The target is a polyhydroxyalkanoic acid system protein from unclassified Planctomycetaceae, possibly just one domain of it.

Target sequence: MPTIEVSADHQLSATEAAEKLRLFGEKMKEKHGDEVDMIEERWQDHRLDFSLAAKGVTINGELVVTDDHALVRCRLPFAAMLFRGRIERDIQNTLRDALAGTS

Starting minibinder: DDEEEEREKRRKKNMKIAKKLVWYLYKKDKKEFFKDARDNLKYLKEEVKKEDDDDYKFFYKFYKKLLKKVKKVAKKEGGYDEEEEEEED

Structure prediction before any mutation:
């Protein structure tokens, strides 16, 4: 199954970054709950294992947060790889927005 | 064998979903769609070279065909037409 890896640097501790990303995810679920179904979400320390469905596409993956980086790895079906660049860009922007501390 | 048949059924199902997504994203933002499509074609072309994987070959051919259809519709709508003519070769 094809995979995407996207990372973003940050100036926080892993604990601070993970908390900001967790809070951002909760906000996005409230805002976009009609468009995206979160099938599974499991936080353990600085790692999130997730599964979500949007527009008939199921995405599985993980987010790993360290003191220097946040790394997202997604396993995508065939249909989603046709939009790899957009998905990577959206993930990158999401990580940067969440970790910048501005909302 | 039987596993290969199931793989083909999943592939066909995914291609139907991909068609719907392509038309949805095209209608949502035509300029960004074509910019992303060009980058995605480059990515798939490189993966076909690296992976020697039949799935990537199928995706590349399928995506190229689908994009040609979307380009024809875009020409009729006047959204993106003249710059694409040079790439038909």
């Amino acid at each position: 199954m094809p995979t995407i890896e996207v990372s973003a640097d940050h100036q926080l501790s892993a604990t601070e970054a993970a908390e900001k990303l967790r809070l951002f995810g909760e906000k996005m679920k409230e805002k976009h709950g009609d468009e995206v179904d979160m099938i599974e979400e499991r936080w353990q320390d600085h790692r999130l294992d997730f599964s979500l469905a949007a527009k008939g596409v199921t995405i599985n993956g993980e987010l790993v947060v360290t003191d220097d980086h946040a790394l997202v790895r997604c396993r995508l079906p065939f249909a989603a790889m046709l939009f790899r660049g957009r998905i990577e860009r959206d993930i990158q922007n999401t990580l940067r927005d969440a970790l910048a501390g501005t909302s | 064998d039987d596993e290969e048949e199931e793989r083909e059924k999943r592939r066909k199902k995914n291609m139907k979903i991909a068609k719907k997504l392509v038309w949805y994203l095209y209608k949502k933002d035509k300029k960004e769609f074509f910019k992303d499509a060009r980058d995605n074609l480059k990515y798939l072309k490189e993966e076909v070279k690296k992976e020697d994987d039949d799935d990537y070959k199928f995706f590349y051919k399928f995506y190229k065909k689908l994009l040609k259809k979307v380009k024809k519709v875009a020409k009729k709508e006047g959204g993106y037409d003249e710059e694409e003519e040079e790439e038909e070769d």

Everything said here about structures and binding comes from computed predictions, not measurements.

Does R11E+D39S affect how the binder binds? Its Arg11, in helix 1, has no steady target contact, and its Asp39, in helix 2, only grazes the target's Arg84.

Prediction: It doesn't appear to, and the starting design remains the parent. Glu11 makes no steady contact either, and Ser39 still just brushes Arg84. Both positions are probably too peripheral for these changes to matter.

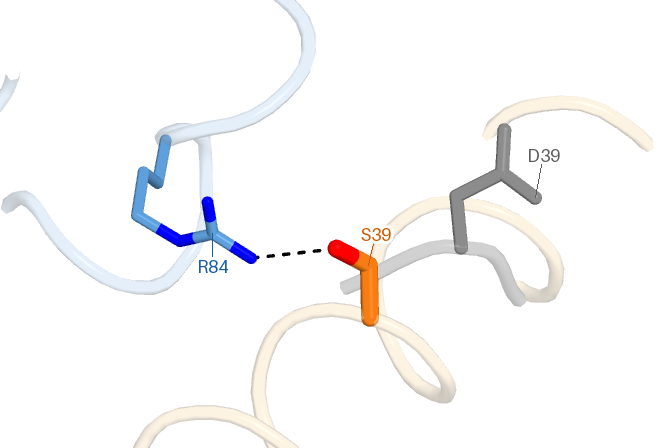
D39S beside the target's Arg84, with the old side chain in gray, the new one in orange and the target in blue. Here and below, any dashes link polar atoms that lie close in one sampled model; the discussion ignores those that don't recur across predictions.

Is A18K expected to keep, gain or lose binding? The binder's Ala18, in helix 1, packs against the target's Ala79.

Prediction: Likely to lose binding, so the parent stays. The mutant has no reliable pose to inspect, but a long, charged lysine plausibly fits badly where a methyl group sat against the target.

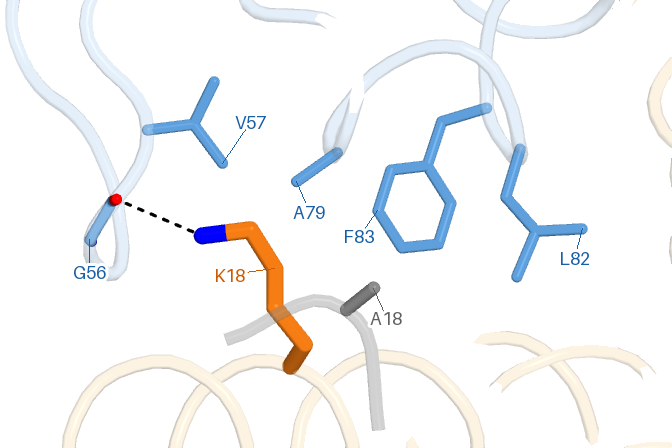
A18K with the target's Gly56, Val57, Ala79, Leu82 and Phe83.

Does F62L reduce the binder's hold? Its Phe62, in helix 3, has no consistent contact with the target.

Prediction: No, the hold is about the same, and the parent is unchanged. Leu62 also stays off the target. Elsewhere, the binder's Tyr63 picks up the target's Phe83, while its Leu21 loses the target's Val57. One hydrophobic side chain seems able to stand in for another here.

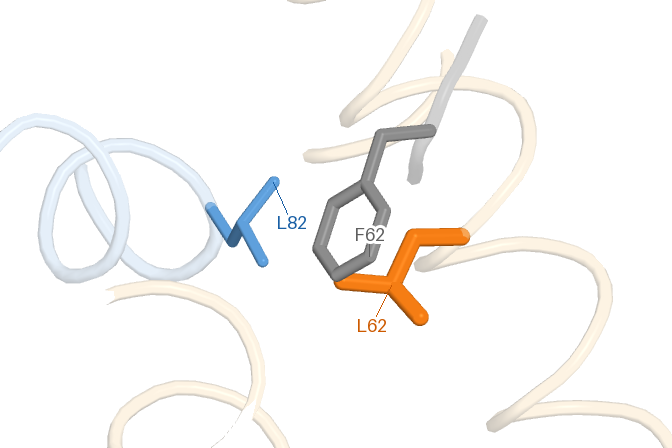
F62L near the target's Leu82.

What does E32Q do to binding? The binder's Glu32, in helix 2, forms a salt bridge with the target's Arg89.

Prediction: Improves it, and this mutant becomes the parent. Gln32 has no steady contact, so the salt bridge is gone, as is the binder's Leu21 contact with the target's Val57. However, the binder's Ala37 now meets the target's Leu82, and its Leu44 and Tyr56 meet the target's Met81. That packing may outweigh an exposed salt bridge, though the contacts don't show why it appears.

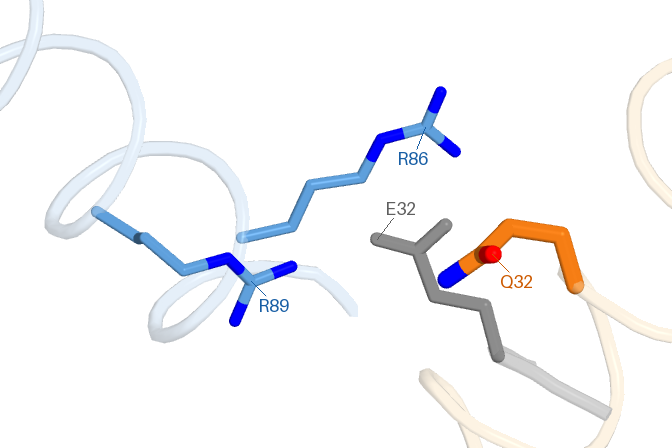
E32Q with the target's Arg86 and Arg89.

What follows from Y63L? In the parent, Tyr63 in helix 3 packs against the target's Leu82 and hydrogen-bonds to the backbone of its Phe78 and Ala79.

Prediction: Decline. The parent stays. Leu63 still touches Leu82, but with no hydroxyl it cannot make the hydrogen bonds. The binder's Leu21 trades the target's Phe83 for Val57, and its Tyr56 and Leu67 lose the target's Met81 and Leu82, respectively. Tyrosine probably suits this loop by offering both a ring for packing and a polar tip for the backbone.

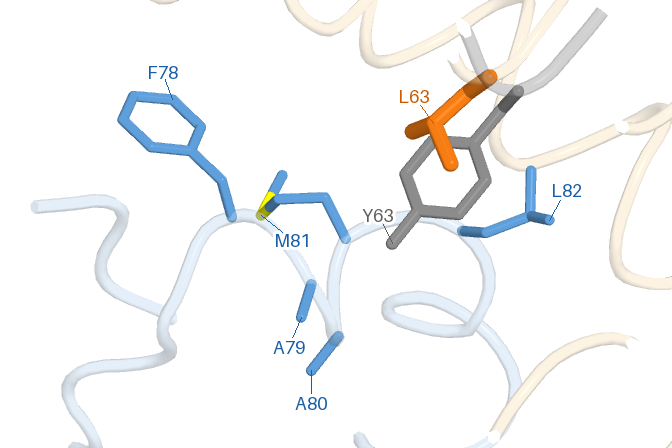
Y63L against the target's loop from Phe78 to Leu82.

Does V22L+L44F affect binding? The binder's Val22, in helix 1, rests on the target's Phe83, and its Leu44, in helix 2, on the target's Met81.

Prediction: It seems to: binding weakens, and neither change is kept. No dependable pose emerges. Both side chains grow at spots already in contact, so crowding is a reasonable guess, but either change could be responsible.

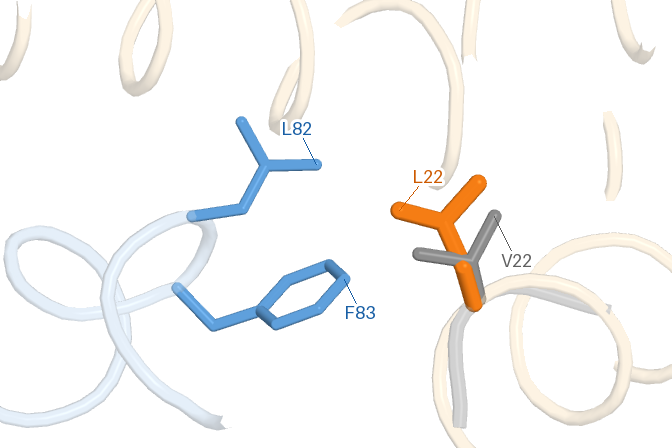
V22L near the target's Leu82 and Phe83, with the mutant laid onto the parent's pose.

Should Y24R+Y56L keep, gain or lose binding? The binder's Tyr24, in helix 1, lies against the target's Lys55, and its Tyr56, in helix 3, against the target's Phe78 and Met81.

Prediction: Likely to lose a great deal, so the parent stands. The model cannot place this mutant with confidence. Arginine would bring a positive charge next to Lys55, and leucine offers less packing surface than tyrosine, but the two effects cannot be separated.

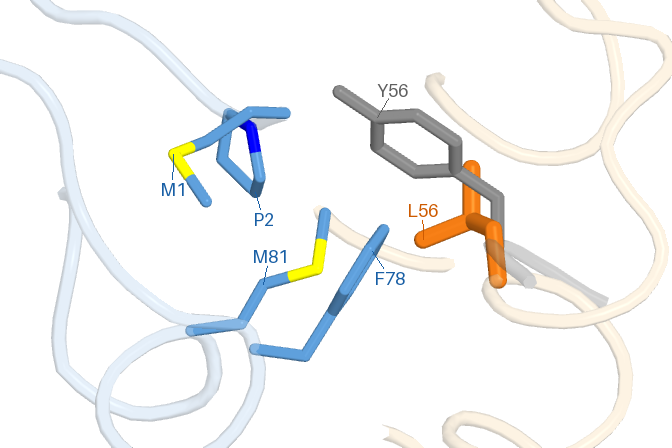
Y56L with the target's Met1, Pro2, Phe78 and Met81, the mutant laid onto the parent's pose.

Does L25A loosen the binder's hold? Its Leu25, in helix 1, packs against the target's Phe83.

Prediction: No, the hold becomes much firmer, and this mutant is the new parent. Ala25 still touches Phe83, and the surrounding contacts rearrange. The binder's Tyr43 and Tyr63 gain the target's Met81, and its Tyr56 moves from Met81 to the target's Pro2. The binder's Val22 and Ala37 give up their packing on the target's Phe83 and Leu82. The smaller side chain may leave room for Phe83 and let the whole target loop settle better against the helices.

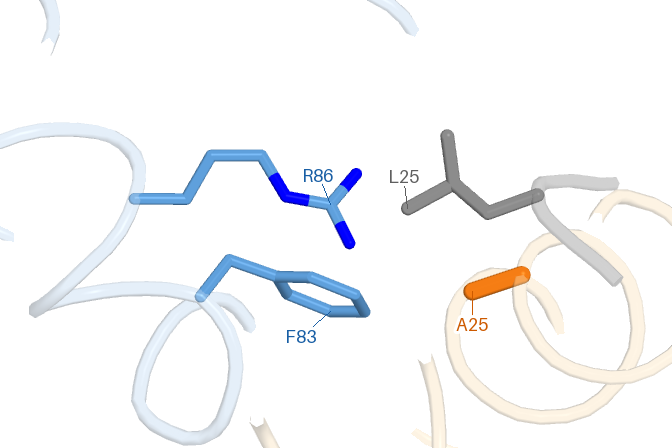
L25A with the target's Phe83 and Arg86.

What about A18E and binding? The parent's Ala18 still sits against the target's Ala79.

Prediction: Impairs it severely, and the parent stays. Glu18 packs against the target's Pro77 and Phe78 and hydrogen-bonds to the backbone of Phe78 and Ala79, but the pose shifts. The binder's Asn14 loses its own bonds to that backbone and its packing on Ala79, which fresh contacts from the binder's Ile17 and Leu21 evidently don't make up for. With both lysine and glutamate faring worse, position 18 probably needs to stay small and uncharged.

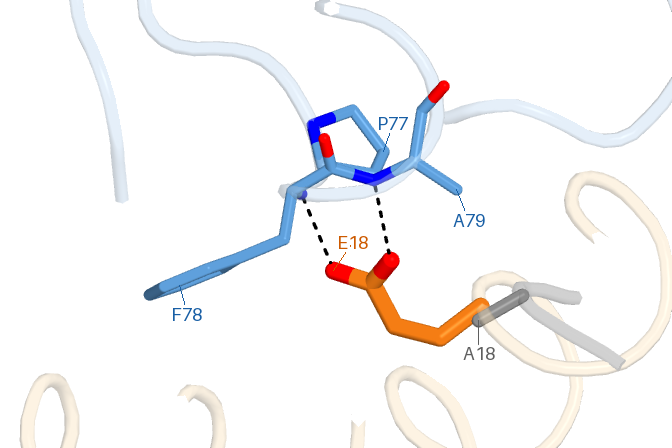
A18E with the target's Pro77, Phe78 and Ala79, the parent laid onto the new pose.

What does Q32E change about binding? It restores the binder's original glutamate where Gln32 now only skims the target's Arg86.

Prediction: Nothing, or nearly so, and the parent keeps Gln32. Glu32 forms a salt bridge, this time with Arg86, for no clear benefit. Glutamine's earlier advantage thus seems to depend on the rest of the design, and in neither setting does a salt bridge from this position come out ahead.

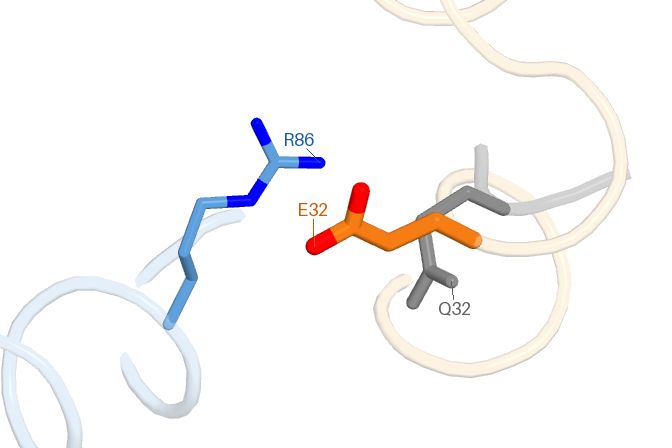
Q32E beside the target's Arg86.

Does Y24Q+D55V make a difference to binding? The binder's Tyr24 packs against the target's Lys55, and its Asp55, in helix 3, against the target's Phe78.

Prediction: It seems to: binding weakens sharply, so both changes are dropped. Val55 still touches Phe78, but Gln24 has no steady contact, and the binder's Asn14 loses its hydrogen bond to the Phe78 backbone. The binder's Val22 and Ala37 regain their earlier packing. Both mutants lacking Tyr24 do badly, which hints that its ring matters, although each carries a second change.

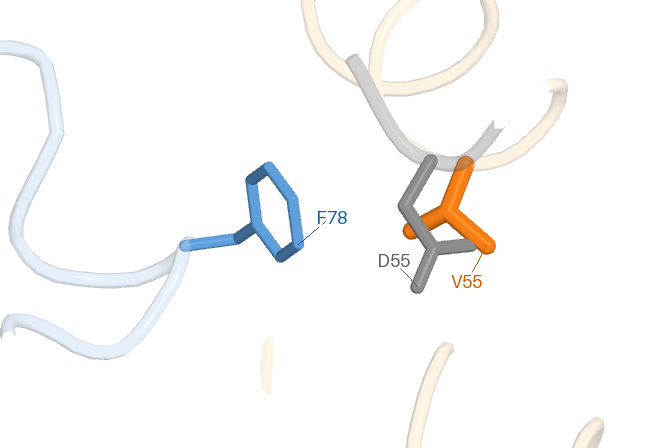
D55V against the target's Phe78.

Is I17A+F59L likely to keep, gain or lose binding? The binder's Ile17, in helix 1, contacts the target's Gly56 and Ala79, and its Phe59, in helix 3, contacts the target's Phe78.

Prediction: Likely to lose heavily, and the parent is retained. There is no trustworthy pose. Both changes trim hydrophobic side chains around the same target loop and may leave it poorly supported, though their shares of the loss are unknown.

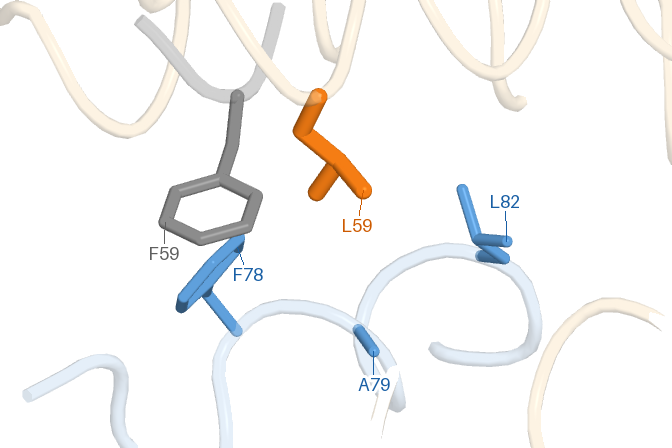
F59L with the target's Phe78, Ala79 and Leu82.

Does A37W+D53L reduce the hold on the target? The binder's Ala37, in helix 2, lightly touches the target's Leu82, and its Asp53, in a loop, just reaches the target's Met1.

Prediction: Yes, the hold is greatly reduced, and the parent stays. With no convincing pose, the cause is uncertain. Tryptophan may be too bulky for the space by Leu82, or leucine may unsettle a loop that suited aspartate.

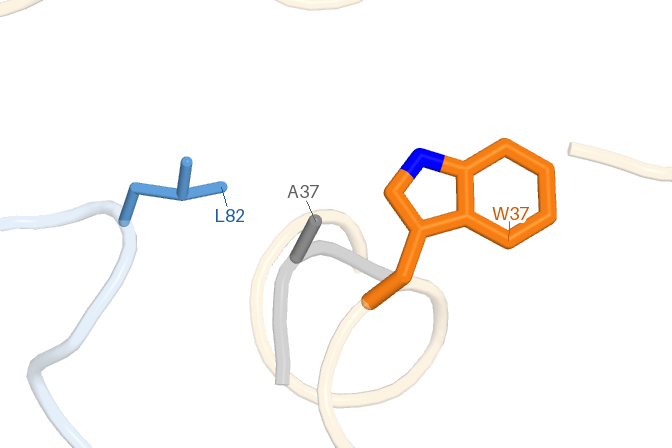
A37W next to the target's Leu82.

How does N40G bear on binding? The parent's Asn40, in helix 2, packs against the target's Leu82 and hydrogen-bonds to the backbone of Leu82 and Gly85.

Prediction: No clear effect, and the parent keeps Asn40. Gly40 loses those bonds and only grazes the target's Met81 and Leu82. The binder's Phe33 now reaches the target's Leu82 and Phe83, and its Val22 reaches Phe83, while its Tyr56 and Tyr63 lose the target's Met1 and Met81, respectively. New packing may offset the missing bonds.

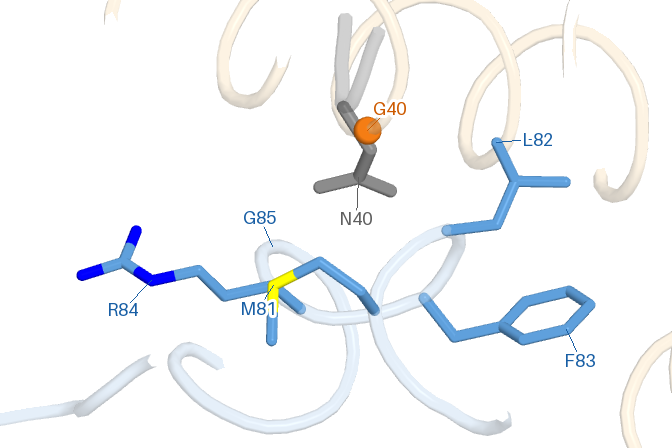
N40G along the target's stretch from Met81 to Gly85.

What is the consequence of D36E+D39E? Both lie in the binder's helix 2, where Asp36 forms salt bridges with the target's Arg86 and Arg89, and Asp39 has no steady contact.

Prediction: Improvement. This mutant becomes the parent. Glu36 keeps the salt bridges and also packs against Arg86, Glu39 remains out of steady contact, and the binder's Asn40 adds a hydrogen bond to the backbone of the target's Arg84. Glutamate's longer reach may suit the arginines, and it generally favors a helix more than aspartate does, so either change could contribute.

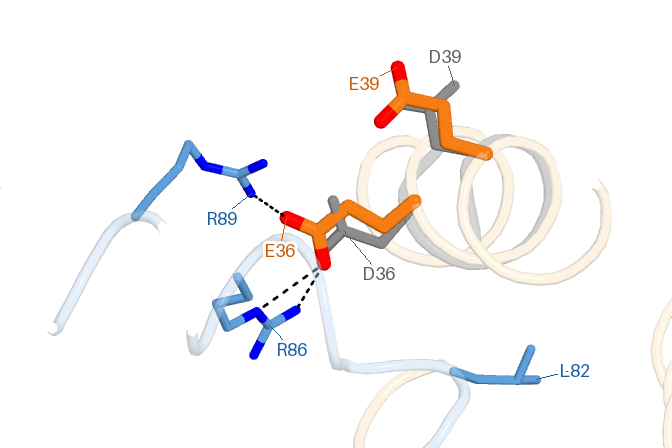
D36E+D39E with the target's Leu82, Arg86 and Arg89.

Does N14Q+K65R affect binding? The binder's Asn14, in helix 1, packs against the target's Ala79 and hydrogen-bonds to the backbone of Phe78 and Ala79. The binder's Lys65, in helix 3, has no steady contact.

Prediction: It seems to: binding weakens greatly, and the parent stays. Gln14 keeps the hydrogen bonds but loses the packing, and Arg65 stays off the target. The binder's Asn40 loses its bond to the target's Arg84, while its Phe33 and Ala37 gain packing. The longer glutamine may disturb a close fit, but these modest shifts don't fully explain the drop, and K65R cannot be cleared.

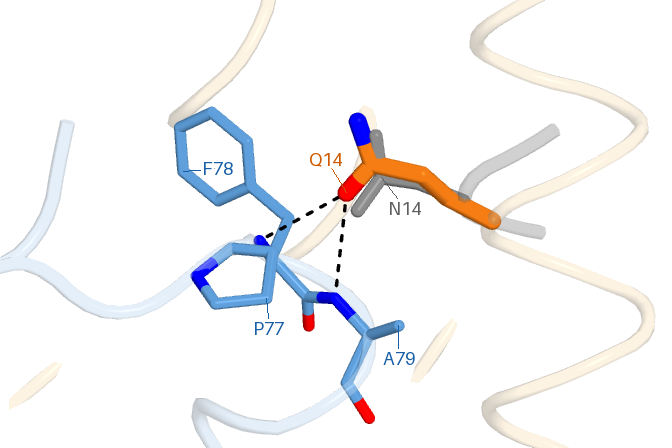
N14Q with the target's Pro77, Phe78 and Ala79.

The best design overall carries L25A+E32Q+D36E+D39E. It is predicted to bind far better than the starting design, with a confidently modelled interface.

Final sequence: DDEEEEREKRRKKNMKIAKKLVWYAYKKDKKQFFKEARENLKYLKEEVKKEDDDDYKFFYKFYKKLLKKVKKVAKKEGGYDEEEEEEED

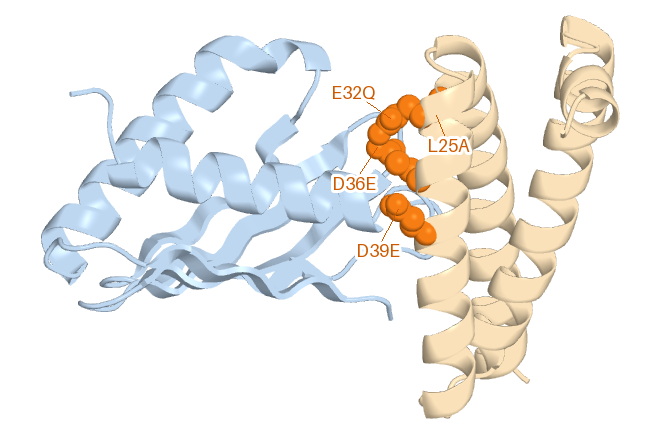
The final complex, with the target in pale blue, the binder in pale orange and the side chains that differ from the start as orange spheres.

The predictions favor a binder that fits closely around the target's hydrophobic loop from Phe78 to Phe83. Small side chains suit binder positions 18 and 25, facing the target's Ala79 and Phe83, and position 63 favors a tyrosine that both packs and bonds to the loop's backbone. Mutants with paired changes suggest, less firmly, keeping the binder's Asn14 and Ile17 by the target's Ala79, its Tyr24 on the target's Lys55, and its aromatic Tyr56 and Phe59 on the target's Phe78. The binder's Leu21, Tyr43, Leu44 and Leu67 complete the hydrophobic packing.

On the polar side, the best design sets Glu36 against the target's Arg86 and Arg89, while a salt bridge from binder position 32 and the hydrogen bonds of the binder's Asn40 appear dispensable. The predictions argue against long, charged side chains at binder position 18 and, more tentatively, against extra bulk at 22, 37 and 44 or trimming the aromatic rings that face the target.